This lecture concerns ribosome-binding factor A from a Candidate Phyla bacterium, a member of a family that helps the small ribosomal subunit mature. The chain shown may be one domain of the protein.

Target sequence: MATNRIKQINALLQSQLSRLLLKELDFKEGIIATVIKVDTTKDLSICRVFLSVMPEKETRETLKFLRRNVVSLQMALNKKVFLRKTPKLVFLPYQETEEIRVEKLLEEL

Its site combines three surfaces. A helix supplies Q14, S15, S18, R19, L22 and K23. Strands supply I32, T34, V35 and I36, with S52, V53 and M54 alongside. Loops add E29, G30, I31, P55 and Y94. The site therefore offers greasy side chains, small polar ones, and two positive charges on the helix.

The binder is a small helical protein, and this is the first template:

Starting binder sequence: MSAEEKVKKLEKRIIKELPKMKDPKIRKFLILFLITMQNANLDAPEFIKFGRKIIKFIKKAEKEEKEEQ

Here is the predicted structure of the unmutated complex.
Amino acid sequence: MATNRIKQINALLQSQLSRLLLKELDFKEGIIATVIKVDTTKDLSICRVFLSVMPEKETRETLKFLRRNVVSLQMALNKKVFLRKTPKLVFLPYQETEEIRVEKLLEEL
Amino acid sequence: MSAEEKVKKLEKRIIKELPKMKDPKIRKFLILFLITMQNANLDAPEFIKFGRKIIKFIKKAEKEEKEEQ
């Protein structure tokens, strides 16, 4: 039961964060950031946001940019989600060892 | 053309470009982008905005690969 609810919360947060990044932030020309997954603690205190950034060399600076803007992102997220507690966002780079094999997912499409 | 038809055309265009990209990091990023966009349940205007950025990125990457040859 708790695991299923957290999965639903993660799906909601991933969707809303993807929209917020698209609408609310002006990344430098040529930089694209995609929210690959989110991982929210059961007490809703922390949401780890795993990002893939292209070009890959821009990852560190893009994460710094997001962290500088985290308060406004948090406020915007709070207006979009109706959770008892809106979790604190922690932006992290996506690592392949934490991912489902992409080629297999394409075959399922 | 409806927004849904534009979304489908953009998806097809991006998928068509995947084998043309020589850099495997770029191909992997594009695949992950398509999967996460579908999972994010973006509406058609949001998807089109992202898809155009991806097409622009693809065109830039192809141009840079030709210049390095």

Every structure and outcome here is computed, not measured in a laboratory. The starting template's modelled placement on the target is too uncertain for its contacts to be read. Each candidate is compared with the template of the moment.

## L18M/F50T/K53E

What is the expected binding outcome of L18M/F50T/K53E, with one substitution in the binder's first helix and two in its third?

Prediction: Probably diminished binding. The template stays. Neither version has a placement firm enough to show contacts, so any reason is tentative. One inference is that F50T costs the binder greasy surface, since threonine is smaller and more polar than phenylalanine. The three substitutions arrive together, so none can be blamed alone.

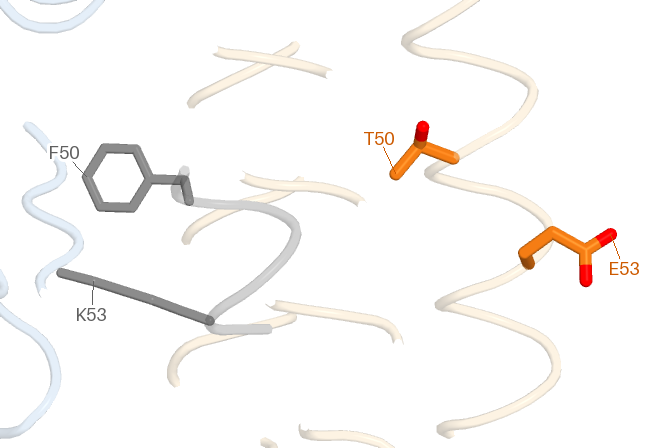
The binder substitutions F50T and K53E, with the old binder laid onto the new pose; old side chains are gray and new ones orange. Throughout, dashed lines are the polar contacts of just the one model drawn; the discussion ignores those that don't recur across predictions.

## K28Y/A40Q

What's the binding outcome of K28Y/A40Q, both in the binder's second helix?

Prediction: A reduction in expected binding, so the template is kept. K28Y trades a positive charge for an aromatic ring, and A40Q trades a small nonpolar side chain for a longer polar one. The model settles on no reliable placement before or after, and the contacts cannot say which substitution matters.

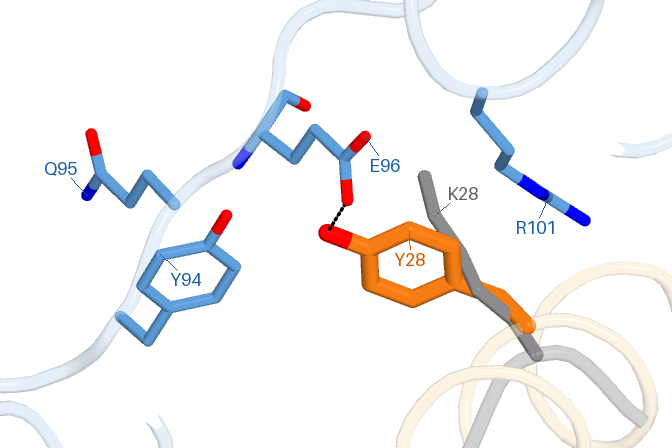
The binder substitution K28Y, with target residues Y94, Q95, E96 and R101.

## K25V/A40Q

Would K25V/A40Q hurt how this binder sticks to the target? A40Q returns, now beside a substitution near the start of the second helix.

Prediction: Yes, it's predicted to hurt, and the template does not change. K25V removes a positive charge, while A40Q again adds polarity. A40Q has now appeared in two weaker candidates, each time with a partner, which raises suspicion without isolating it. With the placement still unsettled, no contact can decide the matter.

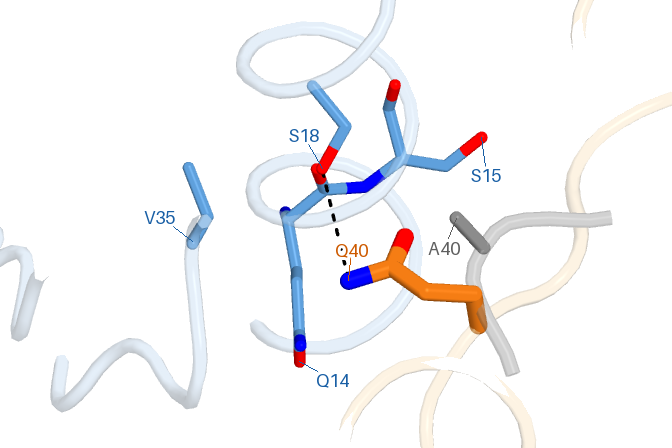
The binder substitution A40Q, with target residues Q14, S15, S18 and V35.

## I31V/A40G/F57Y

What is the expected binding outcome of I31V/A40G/F57Y, two substitutions in the second helix and one in the third?

Prediction: Probably diminished binding; the template stands. I31V trims a nonpolar side chain, A40G removes one entirely, and F57Y adds a hydroxyl to an aromatic ring. Glycine also tends to loosen a helix, so A40G may contribute, but that is an inference. Neither model gives contacts that could test it.

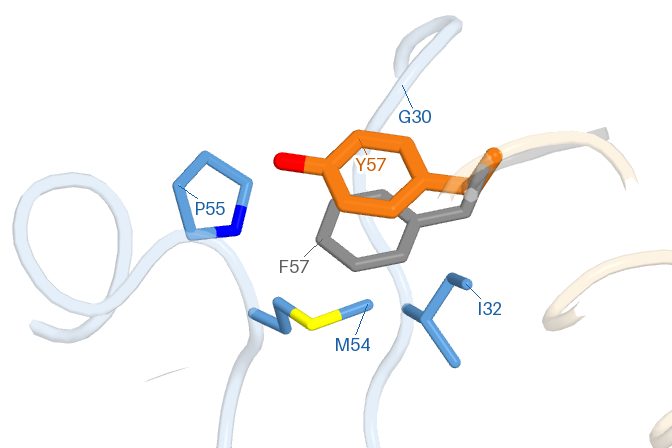
The binder substitution F57Y, with target residues G30, I32, M54 and P55.

## L42F/E46D/F50Y

What's the binding outcome of L42F/E46D/F50Y, one substitution in the loop after the second helix and two in the third helix?

Prediction: No meaningful shift in binding, and the template is retained. All three are conservative: L42F stays nonpolar, E46D stays negative and F50Y stays aromatic. That similarity may be why little changes, though the uncertain placement leaves the idea untested.

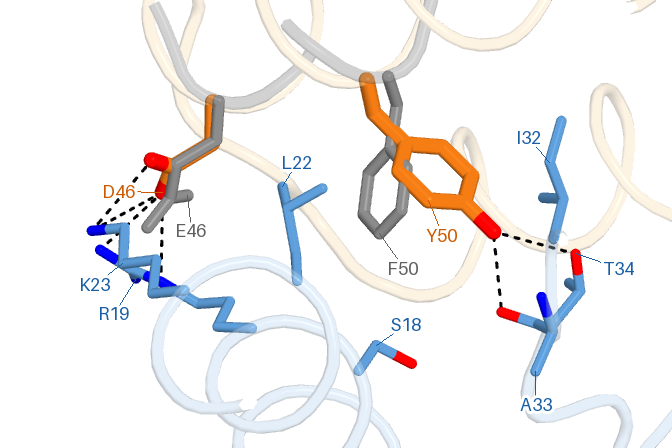
The binder substitutions E46D and F50Y, with target residues S18, R19, L22, K23, I32, A33 and T34.

## D43H/E46W

Would D43H/E46W hurt how this binder sticks to the target? One substitution is in the loop, the other in the third helix.

Prediction: Yes, it's expected to hurt, so the template remains. Both substitutions remove a negative charge from the binder. The target's helix carries R19 and K23, both positive, so losing that charge may be unhelpful. This is inference only, because no dependable contacts are available and the two changes are not separated.

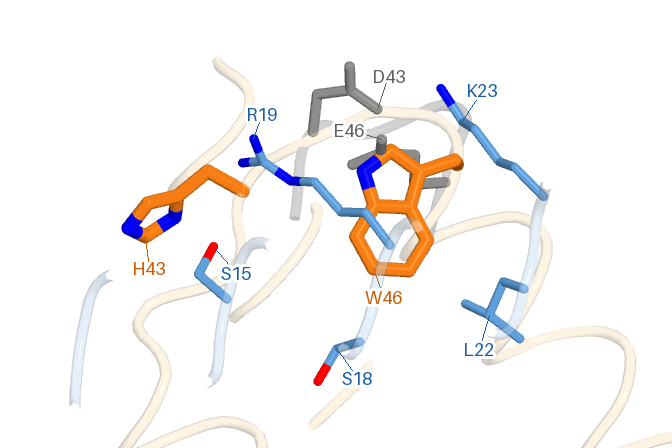
The binder substitutions E46W and D43H, with target residues S15, S18, R19, L22 and K23.

## L18E/F33D/F57R

What is the expected binding outcome of L18E/F33D/F57R, one substitution in each of the binder's helices?

Prediction: Probably diminished binding, and the template is unchanged. Each substitution replaces a greasy side chain with a charged one. The likely cost is lost nonpolar surface, either against the target or within the binder itself. The model's placement is too vague to say which, or to rank the three.

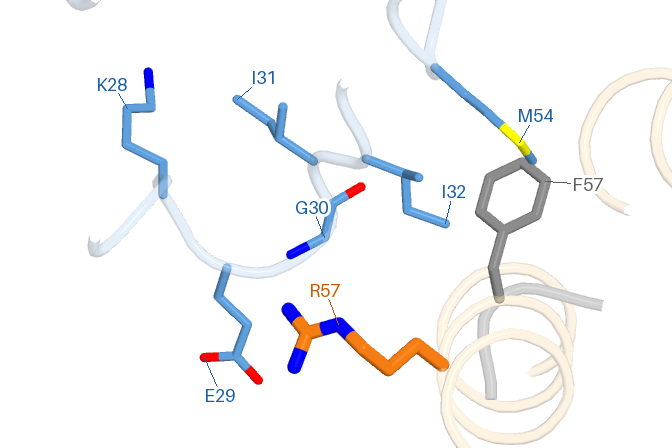
The binder substitution F57R, with target residues K28, E29, G30, I31, I32 and M54.

## K28M/I35M/E46K

What's the binding outcome of K28M/I35M/E46K, two substitutions in the second helix and one in the third?

Prediction: A reduction in computed binding; the template carries on. E46K reverses a charge, which should sit badly if position 46 lies near the target's R19 and K23. K28M removes a charge and I35M exchanges one nonpolar side chain for another. Again, no firm contacts exist to confirm the inference.

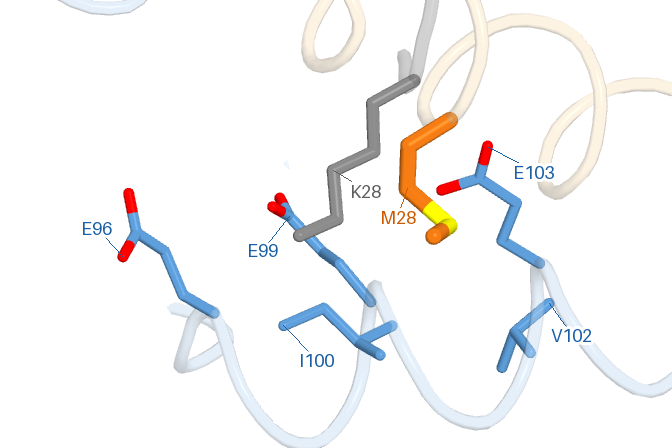
The binder substitution K28M, with target residues E96, E99, I100, V102 and E103.

## F33H/A40V

Would F33H/A40V hurt how this binder sticks to the target? Both substitutions are in the second helix.

Prediction: No, it should help, and by a large margin. This candidate becomes the template. Its placement is now clear enough to read. The binder's H33 lies against the target's I32, T34, S52 and M54 and hydrogen-bonds to T34 and S52. V40 rests against S15 and S18. Histidine can make polar bonds that phenylalanine cannot, which may suit this mixed patch. The pair is credited together, since neither substitution is tried alone.

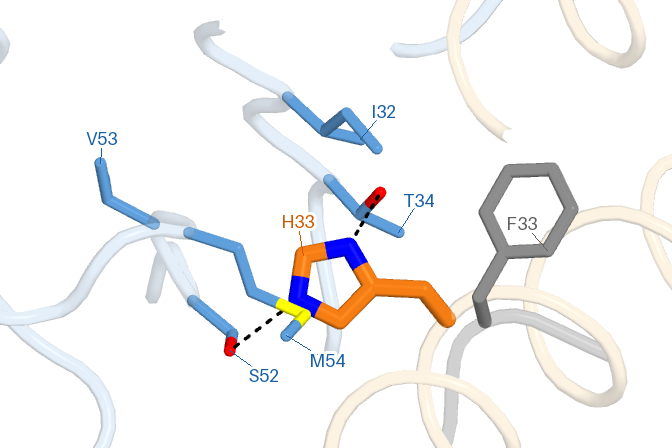
The binder substitution F33H, with target residues I32, T34, S52, V53 and M54.

## L42Q/F50D

What is the expected binding outcome of L42Q/F50D, one substitution in the loop and one in the third helix?

Prediction: Probably much diminished binding, so the template stays. In the template, the binder's L42 and F50 both press against the target's L22. Q42 leaves L22 and only grazes R19, while D50 still touches L22. The whole pose shifts: the binder's L30 loses M54 and H33 loses S52, although F29 gains I32. Polar and charged groups probably suit greasy L22 poorly.

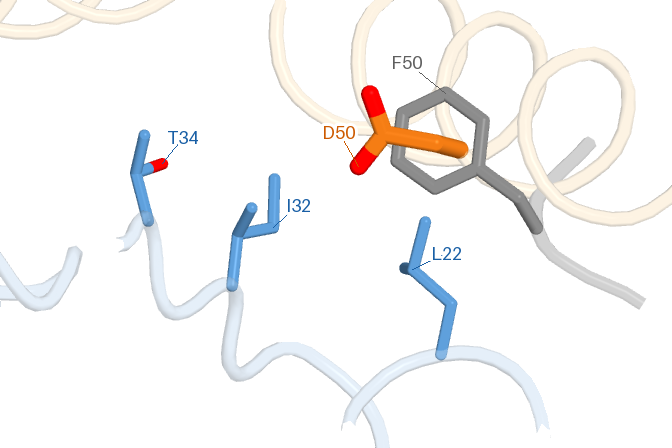
The binder substitution F50D, with target residues L22, I32 and T34.

## L42W/E46W/F57W

What's the binding outcome of L42W/E46W/F57W, which places tryptophan at one loop position and two in the third helix?

Prediction: A large reduction in binding; the template is kept. The template's L42 covers the target's L22, E46 forms salt bridges with R19 and K23, and F57 sits against I32, M54 and P55. With three tryptophans, the model no longer finds a trustworthy placement. E46W certainly removes the charge behind those salt bridges, but the share of each substitution is unknown.

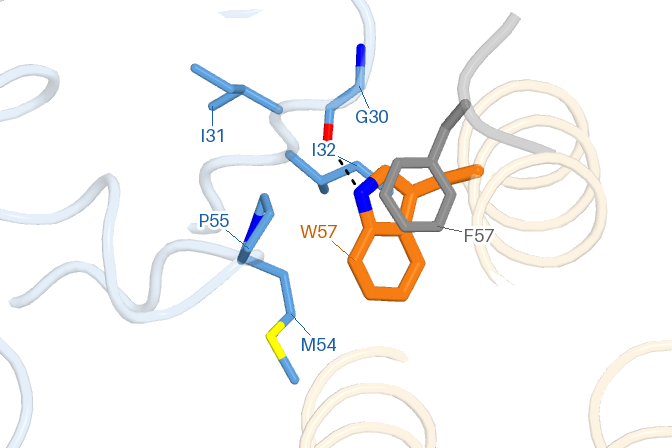
The binder substitution F57W, with target residues G30, I31, I32, M54 and P55.

## I26G/H33R/K53S

Would I26G/H33R/K53S hurt how this binder sticks to the target? Two substitutions are in the second helix and one in the third.

Prediction: Yes, it's predicted to hurt, and the template holds. The binder's R33 keeps a hydrogen bond to the target's T34 and adds one to the backbone of A33, but loses S52 and M54. Positions 26 and 53 make only marginal contacts either way. F29 gains I32, S52 and V53, while L30 loses M54, M37 loses T34 and I54 loses I32. Arginine's larger, charged side chain may fit this patch less well than histidine.

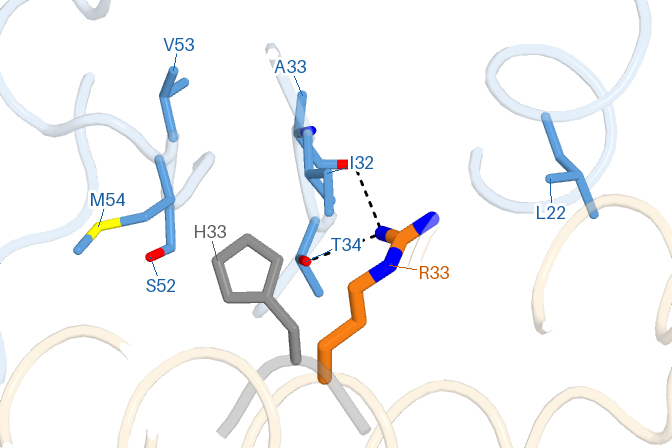
The binder substitution H33R, with target residues L22, I32, A33, T34, S52, V53 and M54.

## N41G/I54F

What is the expected binding outcome of N41G/I54F, one substitution in the loop and one in the third helix?

Prediction: Probably improved binding, and this candidate becomes the template. The binder's backbone at position 41 hydrogen-bonds to the target's R19 before and after, so that contact does not need asparagine's side chain. F54 covers I32, as I54 did, and the binder's F29 newly reaches E96. These small differences do not really explain the gain, which belongs to the pair.

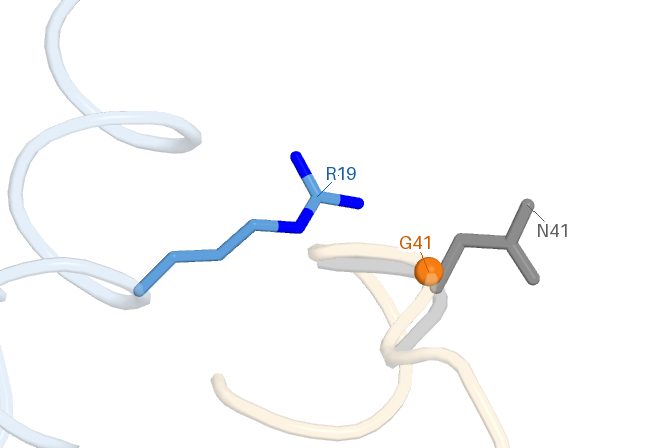
The binder substitution N41G, with target residue R19.

## M37L/E46D/I48L

What's the binding outcome of M37L/E46D/I48L, one substitution in the second helix and two in the third?

Prediction: A large reduction in expected binding; the template stays. The binder's D46 still touches the target's K23 and gains L22, but it loses R19 and both salt bridges. L37 keeps T34 and gives up S18, while position 48 has no lasting contact in either version. Elsewhere, V40 gains Q14, L30 loses M54 and L42 loses L22. Aspartate has glutamate's charge on a shorter side chain, so reach may be the problem.

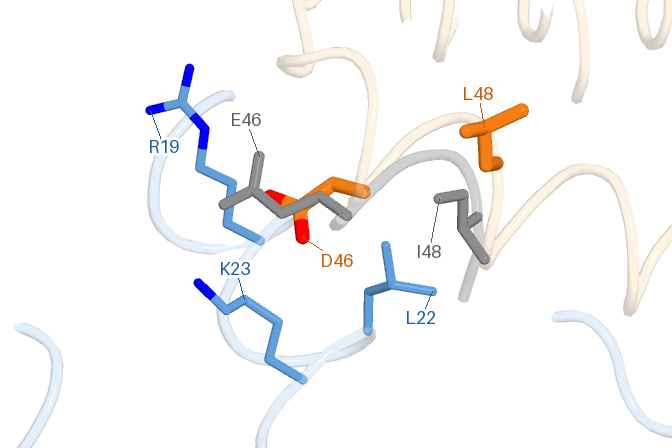
The binder substitutions E46D and I48L, with target residues R19, L22 and K23.

## K49A/F54W

Would K49A/F54W hurt how this binder sticks to the target? Both substitutions are in the third helix.

Prediction: Yes, it's predicted to hurt badly, so the template is unchanged. The template's K49 side chain hydrogen-bonds to the backbone of the target's L22. A49 still touches L22 but cannot make that bond. W54 has only slight contact with I32, where F54 sits firmly. The binder's I26 and L30 also lose M54, and F29 swaps E96 for I32 and S52, while K25 comes to rest on E56. The lost hydrogen bond is a plausible cause, though not an isolated one.

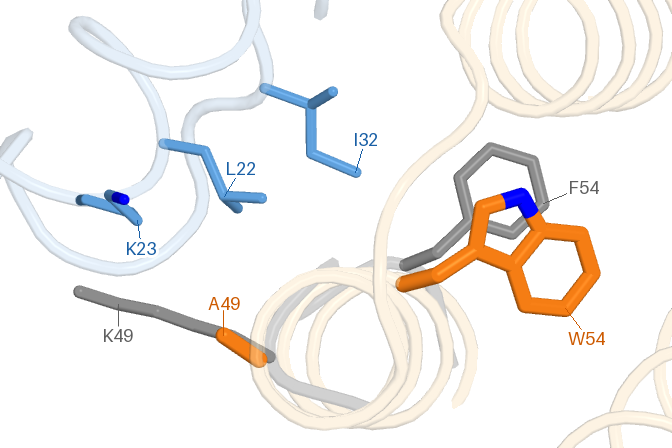
The binder substitutions K49A and F54W, with target residues L22, K23 and I32.

## K25R/I26L/L30Y

What is the expected binding outcome of K25R/I26L/L30Y, all in the second helix?

Prediction: Probably much diminished binding, and the template remains. The binder's K25 has a salt bridge with the target's E56; R25 has no lasting contact, although its charge is the same. L26 loses M54, while Y30 keeps it. H33 loses I32 and K56 loses its salt bridge with the target's E29, against a gain of G30 by F57. Charge alone does not explain the result.

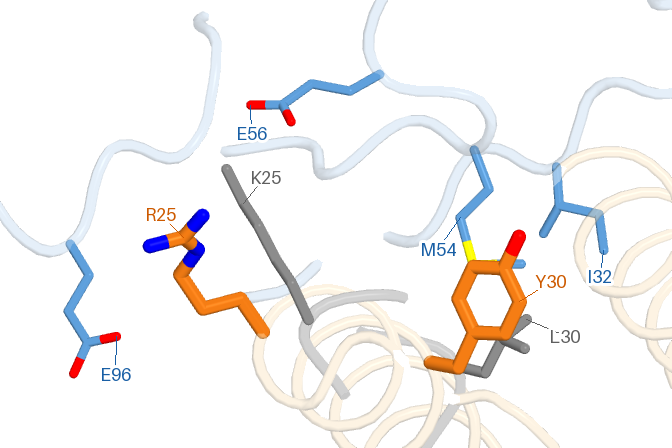
The binder substitutions L30Y and K25R, with target residues I32, M54, E56 and E96.

## K25R/F50M

What's the binding outcome of K25R/F50M, one substitution in the second helix and one in the third?

Prediction: A large reduction in binding; the template is retained. R25 again loses the salt bridge with the target's E56 and merely grazes M54. M50 still covers L22, as F50 does. The binder's L30 and H33 both lose M54, and F29 exchanges E96 for S52 and V53. Methionine is nonpolar too, so the contact at L22 does not account for the drop.

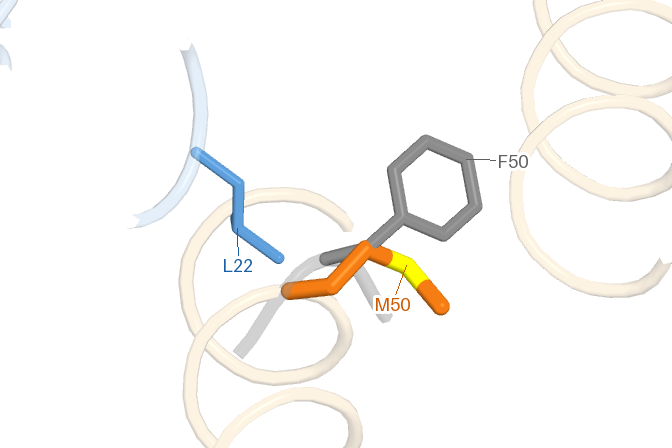
The binder substitution F50M, with target residue L22.

## P19M/K25A/F29E

Would P19M/K25A/F29E hurt how this binder sticks to the target? One substitution is in the first helix and two are in the second.

Prediction: No, it should help, and the candidate becomes the template. This is despite real losses: A25 gives up the salt bridge with the target's E56, E29 keeps M54 but leaves E96, and I26 loses M54. Position 19 has no lasting contact in either version. In return, the binder's V40 backbone hydrogen-bonds to S15, and F57 gains G30 and I31. Those gains may compensate, but the contacts do not settle it.

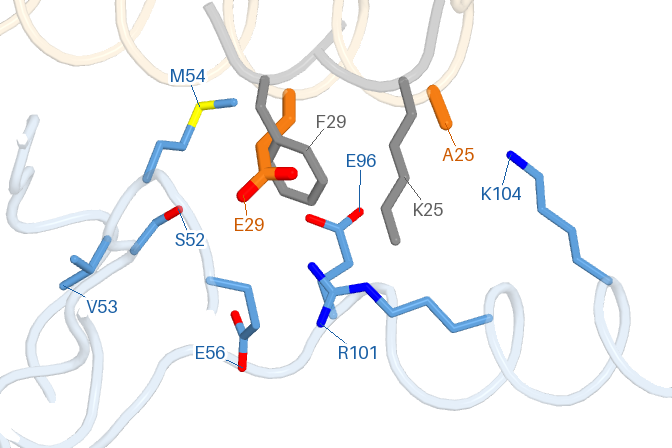
The binder substitutions F29E and K25A, with target residues S52, V53, M54, E56, E96, R101 and K104.

## The overall best

The last candidate is the best of the series, and it is predicted to bind far better than the starting design. It combines P19M, K25A, F29E, F33H, A40V, N41G and I54F.

Final binder sequence: MSAEEKVKKLEKRIIKELMKMKDPAIRKELILHLITMQNVGLDAPEFIKFGRKFIKFIKKAEKEEKEEQ

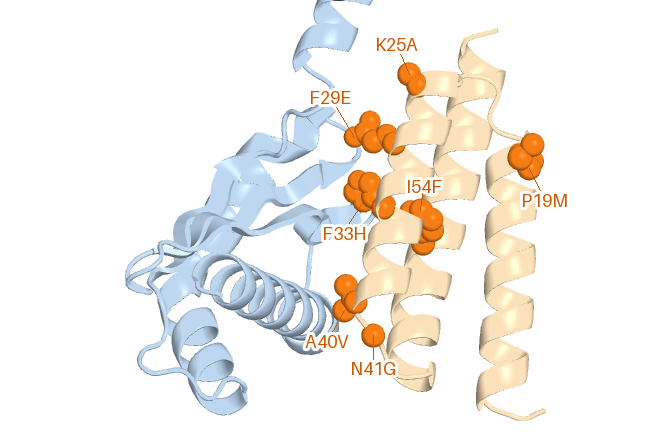
The whole final complex, with the target pale blue, the binder pale orange and the side chains that differ from the start shown as orange spheres.

## What this target wants from a binder

The predictions favor a binder that matches each part of the site with its own chemistry. Against the strands, histidine at binder position 33 combines packing with hydrogen bonds to the target's T34 and S52; the sets containing aspartate or arginine there fare worse. Nearby, L30 covers M54, a contact missing from several weaker candidates.

Against the target's helix, the favored pattern is valine at 40, leucine at 42, glutamate at 46, and lysine at 49 for the backbone of L22. Phenylalanine at 50 also covers L22. At 46, the negative charge faces R19 and K23, and the shorter aspartate loses those salt bridges once the pose is clear. At the far end, phenylalanines at 54 and 57 cover I32 and its neighbors, while K56 pairs with the target's E29.

What should be avoided? Polar or charged side chains facing L22, a lost or reversed charge at 46, and tryptophan at 42, 46, 54 or 57 all appear in weaker candidates. These cautions stay provisional, because every candidate combines substitutions. Nor is every contact essential: the salt bridge from K25 is absent from the best design.